Side-chain replacements in an antibody Fv against a GyrI-like protein

The target was the GyrI-like domain-containing protein of Enterococcus cecorum: MIRLSSITAKLLTIDEGEVVQMLHVGPYDEEVHSLKVMEALLEDSGYENDFSASRDHHEIYLSDPRRCAPEKLKTILRHPVRPKG

The starting Fv, with heavy (HC) and light (LC) chains each numbered sequentially: VH: QVQLVQSGAEVKKPGASVKVSCRASGYTFDNYDISWVRQAPGQGLEWMGWIMTVFDDPDYSQKLQGRVTMTTDTSTNTVYMELRTLQSDDTAVYYCARFPSFGITPSGYDGMDVWGQGTTVTVSS VL: DVVMTQSPLSLPVTLGQPASISCRSSQSVDPSDPYTSLNWFQQGPGQSPRRLIYKISNRASGVPDRFSGSGSGTDFTLKISRVEAEDVGVYYCMQQYFEISTFGGGTKVEIK

Backbone model:
């Protein structure tokens, strides 16, 4: 219960620069739902995606897919962002 | 200065619970996650689990699954570890330790770089 | 489950002499894999552990250059080139694999 209420997209600044990120819980092919949440956060935030050759979509895998059932997989999705001009 | 300060020693009876706090200072709390490690008297280090502080999302060791709960309080930069249904073999020093949250280092996990001072929990009848 | 085996359990050394501690993992550590790492920690008497080595051979900030790590596959070594009085304590290897940390049993280093 508490973990479901904490599964939201977040804006933050890291060494890579400004990003939006989200913990995706579930199969990899369902990531589109999490990406939609991340995009929705950006719509009202004053930020936009900032993809470039050096800043791209990142996935950080927290679960071993060989040992973890797909519905329990945890993946951090991260996109670079910048303030809207 | 980077620092993890833990709550004081506890004496408990079998069947009770203990909740240990770990307060972080001197760094950006959201950039680091927290592991918990315990050490029984005269024994080695035993990993208990960790919590992703940004997401308030824990993972526990298989041995302790069902008896342990880890949470964060971002308003005080504090992580809590609660161990329930205590037995005498839960007597140990309990440590929190931080490590960089995902993507701080592009090469992945770097291990536990800063440790708390430890909290002694004694379980006796 | 990953099992980490350290040897020796106890290592008495003379001040100024080298020390060598072995760690063997039941699961291979690939240094190019961002989801795995092999680390070493030092715990002085009555103190919290501190990180010495991460990712097999990288010294943590503030760790003297007399400490070095090496190894590959399943076999790893921590060396102290010249033991000093402050080096007494217990040394642990640890394998991080995704979310799971597994410590070795420890090696107690003492001055004889």
């Amino acid at each position: 219960m508490i973990r479901l209420s904490s599964i939201t997209a977040k804006l933050l600044t890291i060494d890579e620069g400004e990003v939006v990120q989200m913990l995706h819980v579930g199969p990899y092919d369902e990531e589109v739902h999490s990406l939609k949440v991340m995009e929705a956060l950006l719509e009202d935030s004053g930020y936009e995606n900032d993809f470039s050759a050096s800043r791209d979509h990142h996935e950080i895998y927290l679960s071993d897919p060989r040992r973890c059932a797909p519905e329990k997989l945890k993946t951090i999705l991260r996109h670079p962002v910048r303030p809207k001009g | 200065q980077v620092q993890l300060v833990q709550s004081g020693a506890e004496v408990k009876k079998p069947g009770a619970s203990v909740k240990v706090s770990c307060r972080a200072s001197g760094y950006t709390f959201d950039n680091y996650d927290i592991s918990w490690v315990r050490q029984a008297p005269g024994q080695g280090l035993e990993w208990m689990g960790w919590i992703m502080t940004v997401f308030d999302d824990p993972d526990y060791s298989q041995k302790l699954q069902g008896r342990v709960t880890m949470t964060t309080d971002t308003s005080t930069n504090t992580v809590y570890m609660e161990l329930r249904t205590l037995q005498s073999d839960d007597t140990a020093v309990y440590y929190c330790a931080r490590f960089p949250s995902f993507g701080i280092t592009p090469s992945g996990y770097d291990g536990m770089d800063v440790w708390g001072q430890g909290t002694t929990v004694t379980v006796s009848s | 489950d990953v099992v980490m085996t350290q040897s020796p359990l106890s290592l008495p050394v003379t001040l100024g002499q080298p020390a060598s501690i072995s760690c063997r993992s039941s699961q291979s550590v690939d240094p190019s894999d961002p989801y795995t790492s092999l680390n070493w920690f030092q715990q002085g008497p009555g103190q919290s552990p501190r990180r010495l080595i991460y990712k097999i051979s990288n010294r943590a900030s503030g760790v003297p250059d007399r400490f070095s790590g090496s190894g590959s596959g399943t076999d790893f070594t921590l060396k102290i080139s010249r033991v000093e009085a402050e080096d007494v304590g217990v040394y642990y290897c640890m394998q991080q694999y995704f979310e799971i940390s597994t410590f070795g049993g420890g090696t107690k280093v003492e001055i004889k």

All structures and binding outcomes here were computed, and none was measured.

1. HC F102K and HC I104Y went in together. HC F102 had rested against target I60 and L62 with a backbone hydrogen bond to R78, and HC I104 against target I14. With both in place, the binder was predicted to outbind the starting design and became the current lead. HC K102 kept those contacts, HC Y104 added packing and hydrogen bonds with target D15, and the HC G103 backbone bonded to target Q21 and R78. The added bonds probably helped, though neither replacement was tested alone.

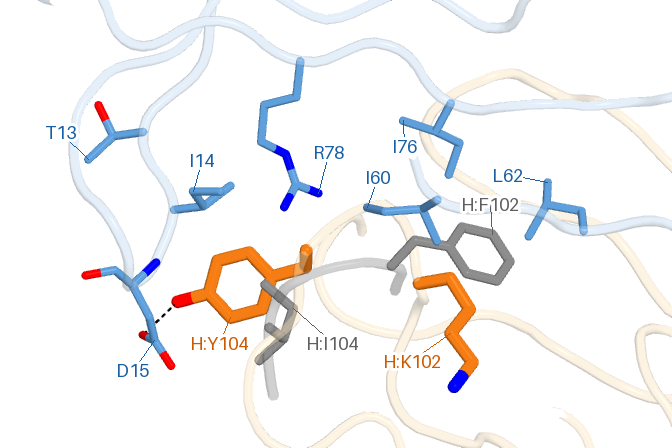
HC F102K and I104Y, old side chains gray and new ones orange, with target I14, D15, I60, L62 and R78 in blue. In every panel, a dashed line is a polar contact in that particular model; the text goes by what most predictions agree on, which may be fewer bonds.

2. LC E99N changed a residue that only grazed target L62 and S63. In the prediction, the binder held the target about as tightly, so the current lead stayed. LC N99 formed a main-chain hydrogen bond with target L62, a contact that needs no particular side chain.

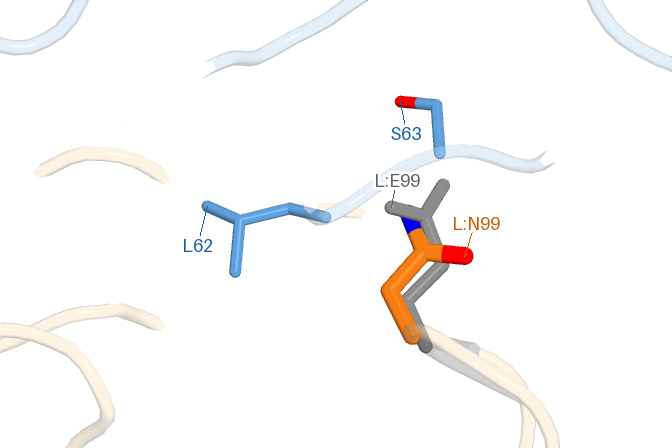
LC E99N beside target L62 and S63.

3. Next came HC T53P, HC V54I and LC F98Y. HC T53 had no lasting contact, the HC V54 backbone bonded to target K10, and LC F98 lay along target Y61 through D64. Once these were in, computed affinity was higher, and all three were carried forward. HC I54 reached target L12, LC Y98 kept the ring's contacts, and HC T105 bonded to target D15. Extra hydrophobic packing may have contributed.

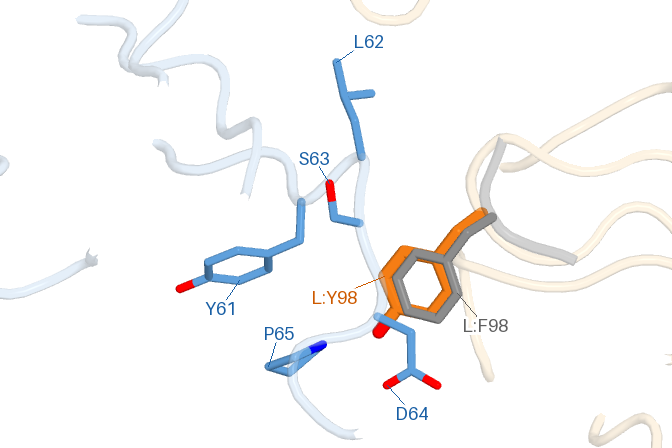
LC F98Y with target Y61 through P65.

4. HC D57P, D59T and Y104M replaced both aspartates paired with target K74, plus the tyrosine on target I14 and D15. This variant was predicted to underperform the current lead by a wide margin. The salt bridges gave way to a hydrogen bond from HC T59, and HC M104 and T105 both let go of target D15. Weakening two polar patches at once was the likely cost.

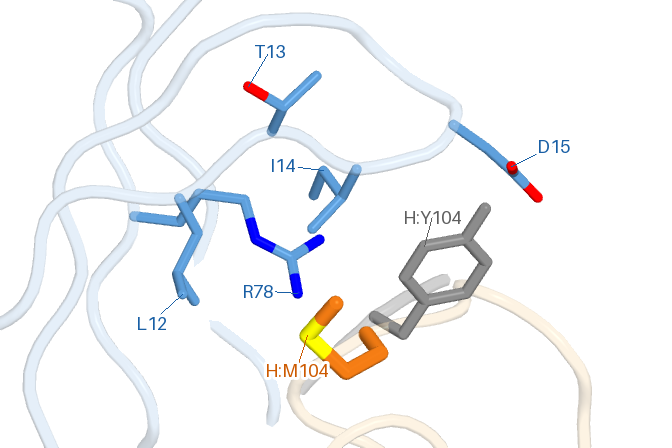
HC Y104M near target I14, D15 and R78.

5. HC F55L, HC G103H and LC Y35M were combined. HC F55 had covered target Q21, M22, L23 and I76, HC G103 had bonded to target Q21 and R78, and LC Y35 had held target Y61. The modelled binder bound far less tightly. No reliable pose emerged, so lost aromatic packing or crowding at the glycine were only possible explanations.

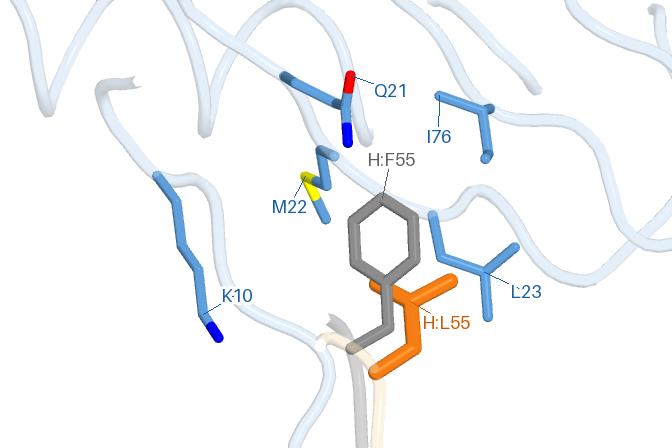
HC F55L with target Q21, M22, L23 and I76.

6. HC K102F and LC Y98F restored two starting residues, at sites touching target I60, L62 and R78 and target Y61 through D64, respectively. Once they were back, predicted affinity was lower. Packing was preserved, but HC F102 lacked the backbone bond to target R78. This suggested that the lysine, the tyrosine hydroxyl or both were useful, although phenylalanine had made that bond in the starting design.

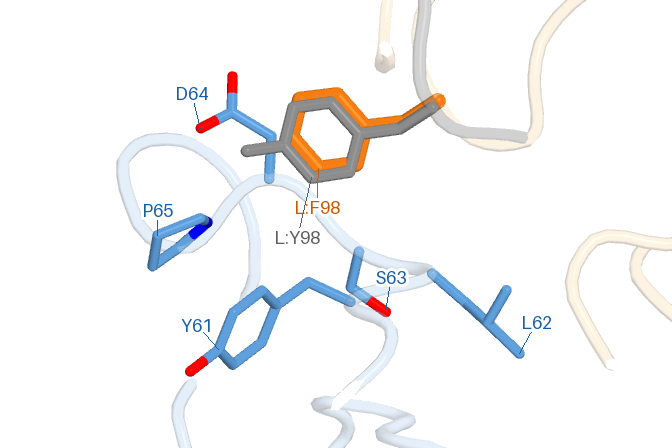
LC Y98F alongside target Y61 through P65.

7. HC M52L and LC E99G altered a methionine lying on target L23 and L62 and a glutamate whose backbone bonded to target L62. With these in place, the binder was expected to fall far short of the current lead. It could not be placed with confidence. Branched leucine might have fitted poorly, or glycine might have loosened the loop.

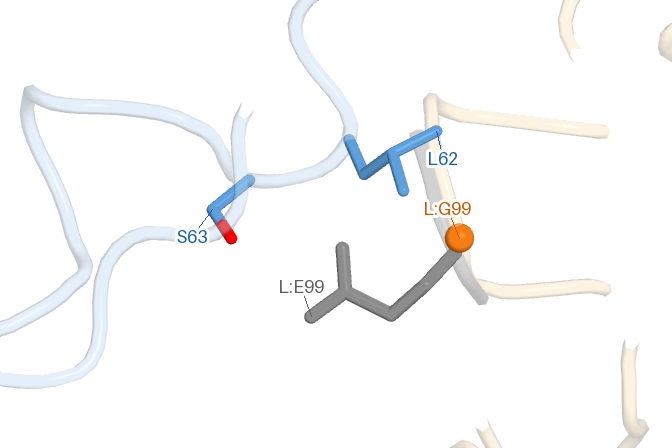
LC E99G, laid onto the earlier design's pose, with target L62 and S63.

8. HC P106F and LC Y98N replaced a proline with no stable contact and the ring spanning target Y61 through D64. The binder was modelled to bind much less tightly. HC F106 found no partner, LC N98 held only target D64, and some HC contacts with target K74 and I60 disappeared. Asparagine was probably too small to cover the stretch the ring had occupied.

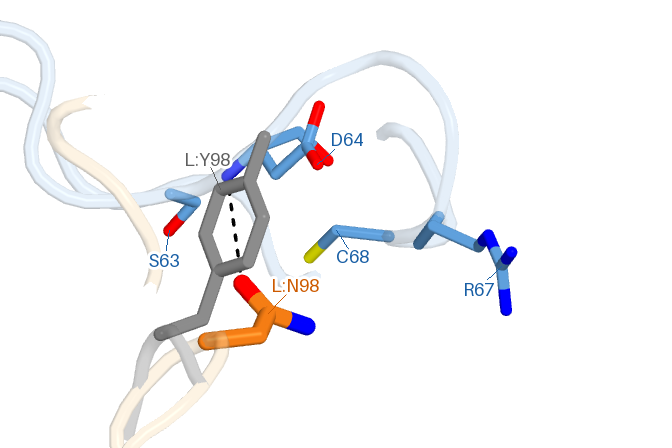
LC Y98N near target S63, D64 and R67, with the old binder laid onto the new pose.

9. HC Y104R, HC Y109R and LC Y98V exchanged three tyrosines. The first had sat on target I14 and D15, the second had brushed L62, and the third had lined Y61 through D64. Once they were exchanged, computed affinity was far lower. Without a trustworthy pose the cause stayed open, though losing two packed rings was a plausible one.

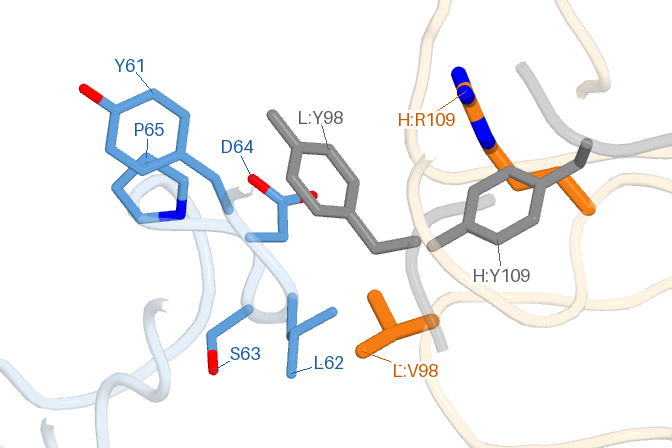
LC Y98V and HC Y109R with target Y61 through P65.

10. HC Y104K, LC Y35K and LC E99W changed the residues meeting target I14 and D15, Y61, and the L62 backbone, respectively. This binder was predicted to underperform the current lead. Both lysines made only glancing contact, and HC hydrogen bonds to target K10, D15 and Q21 vanished. LC W99 settled against target L62, apparently without making up the difference.

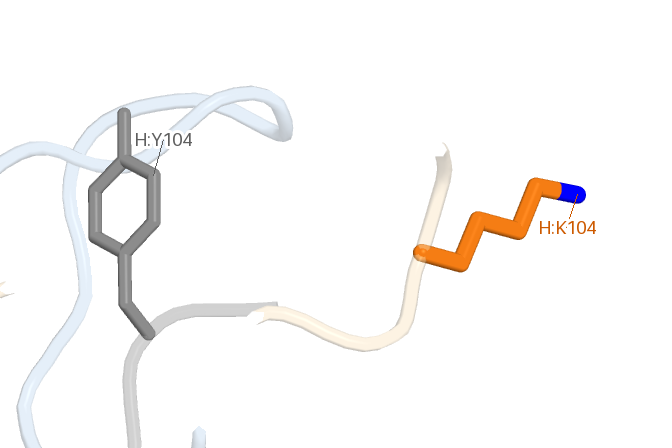
HC Y104K, with the old binder laid onto the new pose and no target residue near enough to draw.

11. HC D59L, G103K and T105N replaced the partners of target K74, of Q21 and R78, and of D15, respectively. With them, predicted binding was much weaker. None of the new residues held the target steadily, and HC K102 and Y104 lost contacts too. A long side chain in place of glycine may have disturbed CDR-H3, on top of the lost salt bridge.

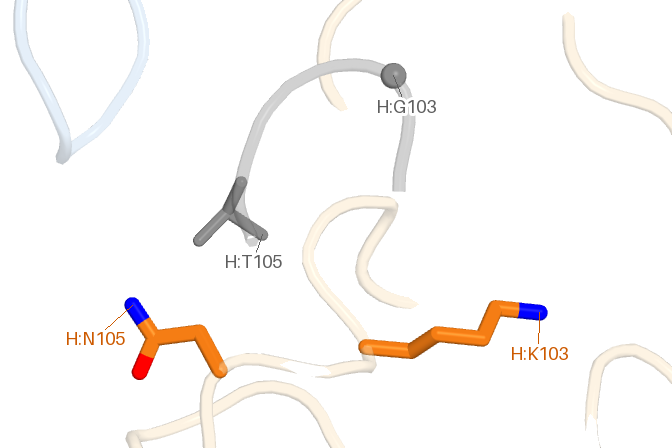
HC G103K and T105N, with the old binder laid onto the new pose and no target residue within drawing range.

12. HC T105S, HC Y109D and LC Y98N involved a hydrogen bond to target D15, a faint touch on L62, and the packing along Y61 through D64. Once they were in, expected affinity was lower. Neither new HC residue engaged, LC N98 bonded only to the target D64 backbone, and several contacts with target K74 went. As in trial 8, the missing LC ring was a likely contributor.

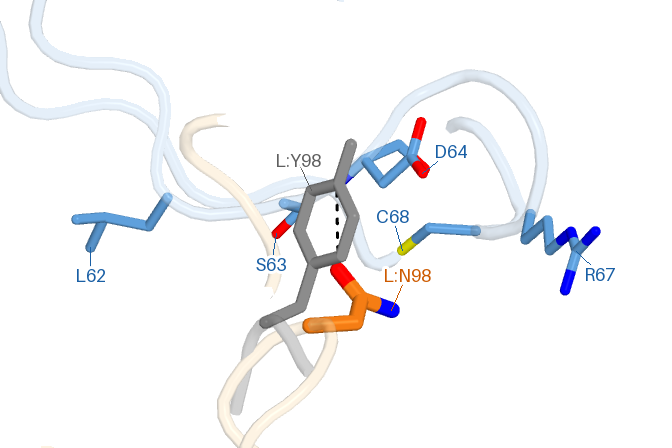
LC Y98N near target L62, S63 and D64, with the old binder laid onto the new pose.

13. HC P106D was made alone, at a proline with no lasting target contact. With it in place, the binder was predicted to outbind the current lead by a large margin and took its place. HC D106 formed a salt bridge with target R78 and both touched and hydrogen-bonded to H58. Pairing with the arginine apparently outweighed the nearby negative charge of target E16 and the loss of HC contacts from M52 to target L23 and from I54 to target K10.

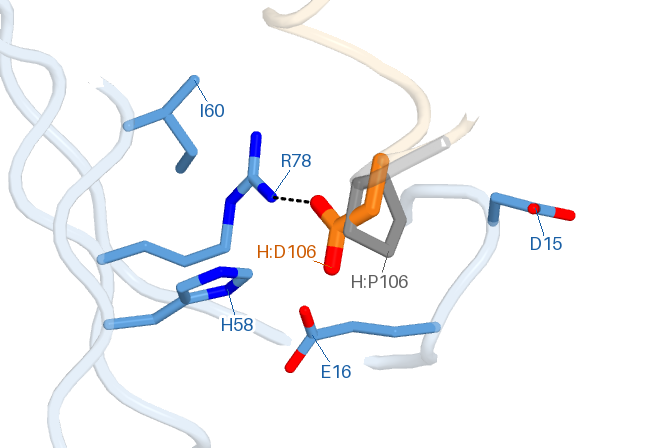
HC P106D among target E16, H58 and R78.

14. HC D30T and LC Y35V changed an aspartate with no steady partner and the tyrosine packed and hydrogen-bonded to target Y61. The modelled binder bound about as tightly, and neither replacement was kept. Neither new residue held the target, which suggested that the LC Y35 contact was dispensable in this background.

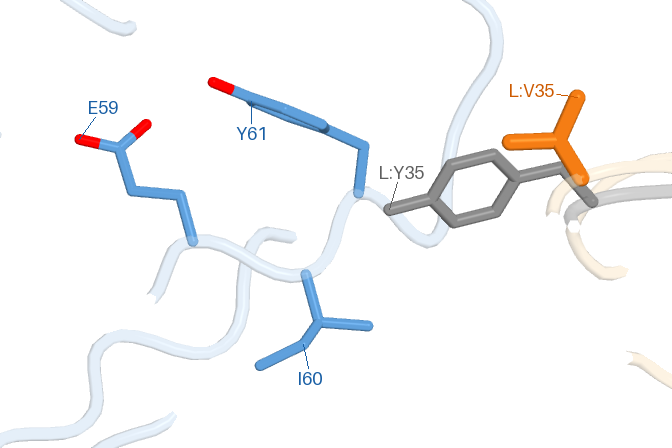
LC Y35V beside target E59, I60 and Y61.

15. HC I54A, D57Y and G103D replaced residues contacting target L12, L23 and K74, and Q21, respectively. Once these were in the sequence, predicted affinity was far lower. The pose shifted, with HC Y57 spreading over target I7, L23, V25 and K74 while HC Y104 lost its I14 packing and D15 backbone bond. HC D103 sat near target D15, so charge repulsion may have displaced the loop.

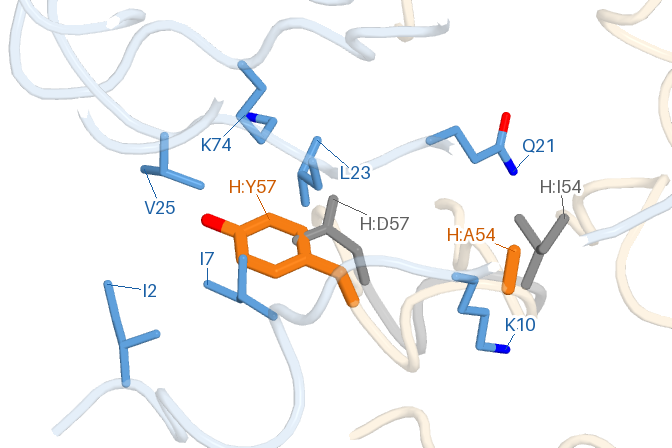
HC D57Y and I54A with target I7, K10, L23, V25 and K74.

16. HC Y104F and LC Y97K altered the ring on target I14 and D15 and a tyrosine engaging target D64, R66 and R67. The variant was predicted to roughly match the current lead, which stayed. HC F104 kept the tyrosine's contacts, implying that the ring mattered more than its hydroxyl. LC K97 lost its contacts and sat near positive target R66, so the contacts did not explain the tie.

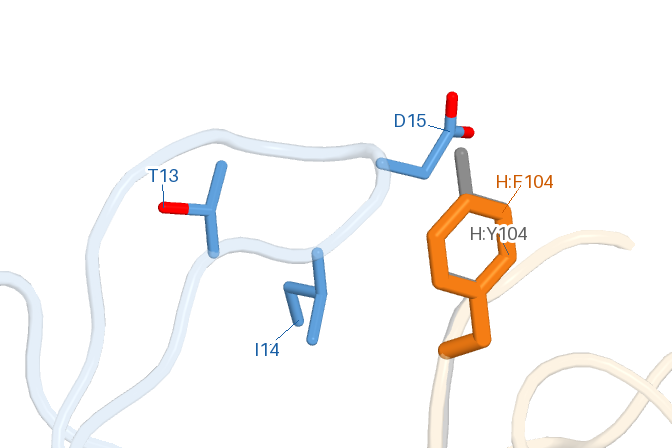
HC Y104F against target T13, I14 and D15.

17. HC D57T changed only the aspartate that lay on target L23 and formed a salt bridge with K74. Computed binding was about as tight, and the replacement was not adopted. HC T57 still touched target L23 and hydrogen-bonded to K74. A neutral hydroxyl seemed sufficient, perhaps because HC D59 still supplied the charge.

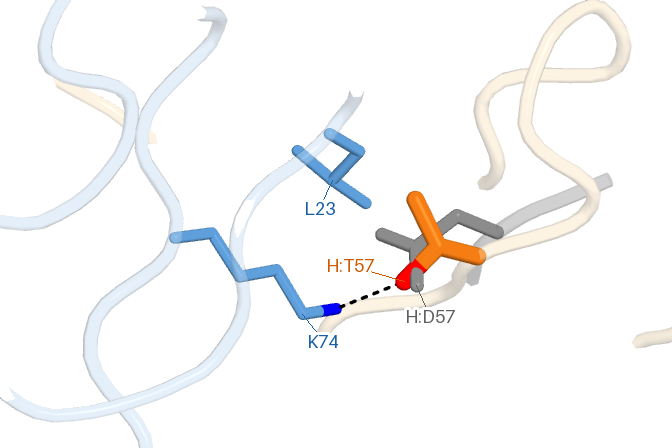
HC D57T with target L23 and K74.

18. HC D57S, HC D110S and LC D33S turned three aspartates into serines. Only HC D57 had made steady contact, with target L23 and K74. Once they were in, predicted affinity was higher, and this became the current lead. HC S57 hydrogen-bonded to target K74, while the other serines had no steady partner. The contacts did not account for the gain, though carrying less charge might have lowered the cost of shedding water.

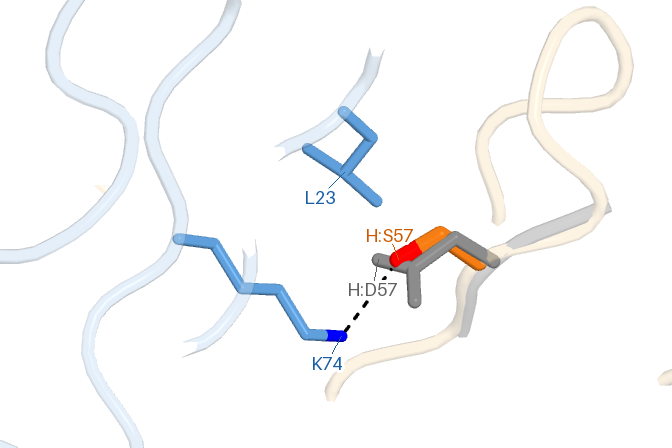
HC D57S with target L23 and K74.

The best design overall came from trial 18 and was predicted to bind far better than the start. It carried HC T53P, V54I, D57S, F102K, I104Y, P106D and D110S, along with LC D33S and F98Y.

Its sequence: VH: QVQLVQSGAEVKKPGASVKVSCRASGYTFDNYDISWVRQAPGQGLEWMGWIMPIFDSPDYSQKLQGRVTMTTDTSTNTVYMELRTLQSDDTAVYYCARFPSKGYTDSGYSGMDVWGQGTTVTVSS VL: DVVMTQSPLSLPVTLGQPASISCRSSQSVDPSSPYTSLNWFQQGPGQSPRRLIYKISNRASGVPDRFSGSGSGTDFTLKISRVEAEDVGVYYCMQQYYEISTFGGGTKVEIK

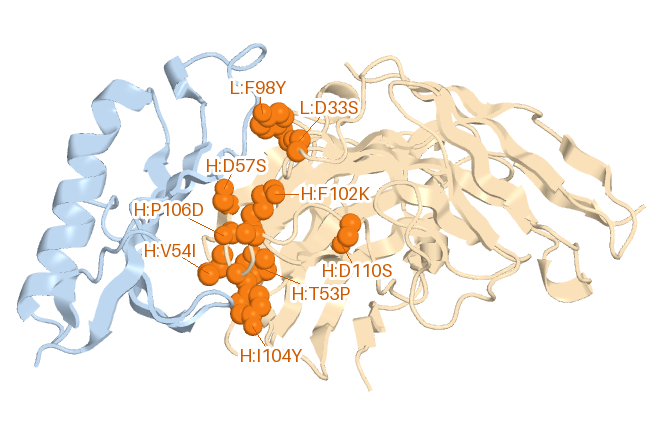
The whole final complex, with the target pale blue, the binder pale orange and side chains that differ from the start as orange spheres.

The predictions most clearly favored aspartate at HC 106, facing target R78, the only gain traced to a single replacement. In the same loop they favored lysine at HC 102 across target I60 and L62, glycine at HC 103, an aromatic ring at HC 104 on target I14 and D15, and threonine at HC 105 bonding to target D15.

Elsewhere, the favored designs kept HC M52 on target L62, HC F55 on the patch around target L23 and I76, and a ring at LC 98, tyrosine in the best, along target Y61 through D64. Target K74 was suited by an acid at HC 59 and a small polar residue at HC 57. LC Y35 and Y97 touched the target but appeared replaceable.

The predictions disfavored designs with bulky or charged residues at HC 103, non-aromatic residues at HC 104 or LC 98, or no acid at HC 59. Leucine at HC 52 or 55 and glycine at LC 99 also appeared only in designs with much weaker predicted binding. All of these came in combined replacements, so the repeated patterns at HC 103, HC 104 and LC 98 were the firmest warnings.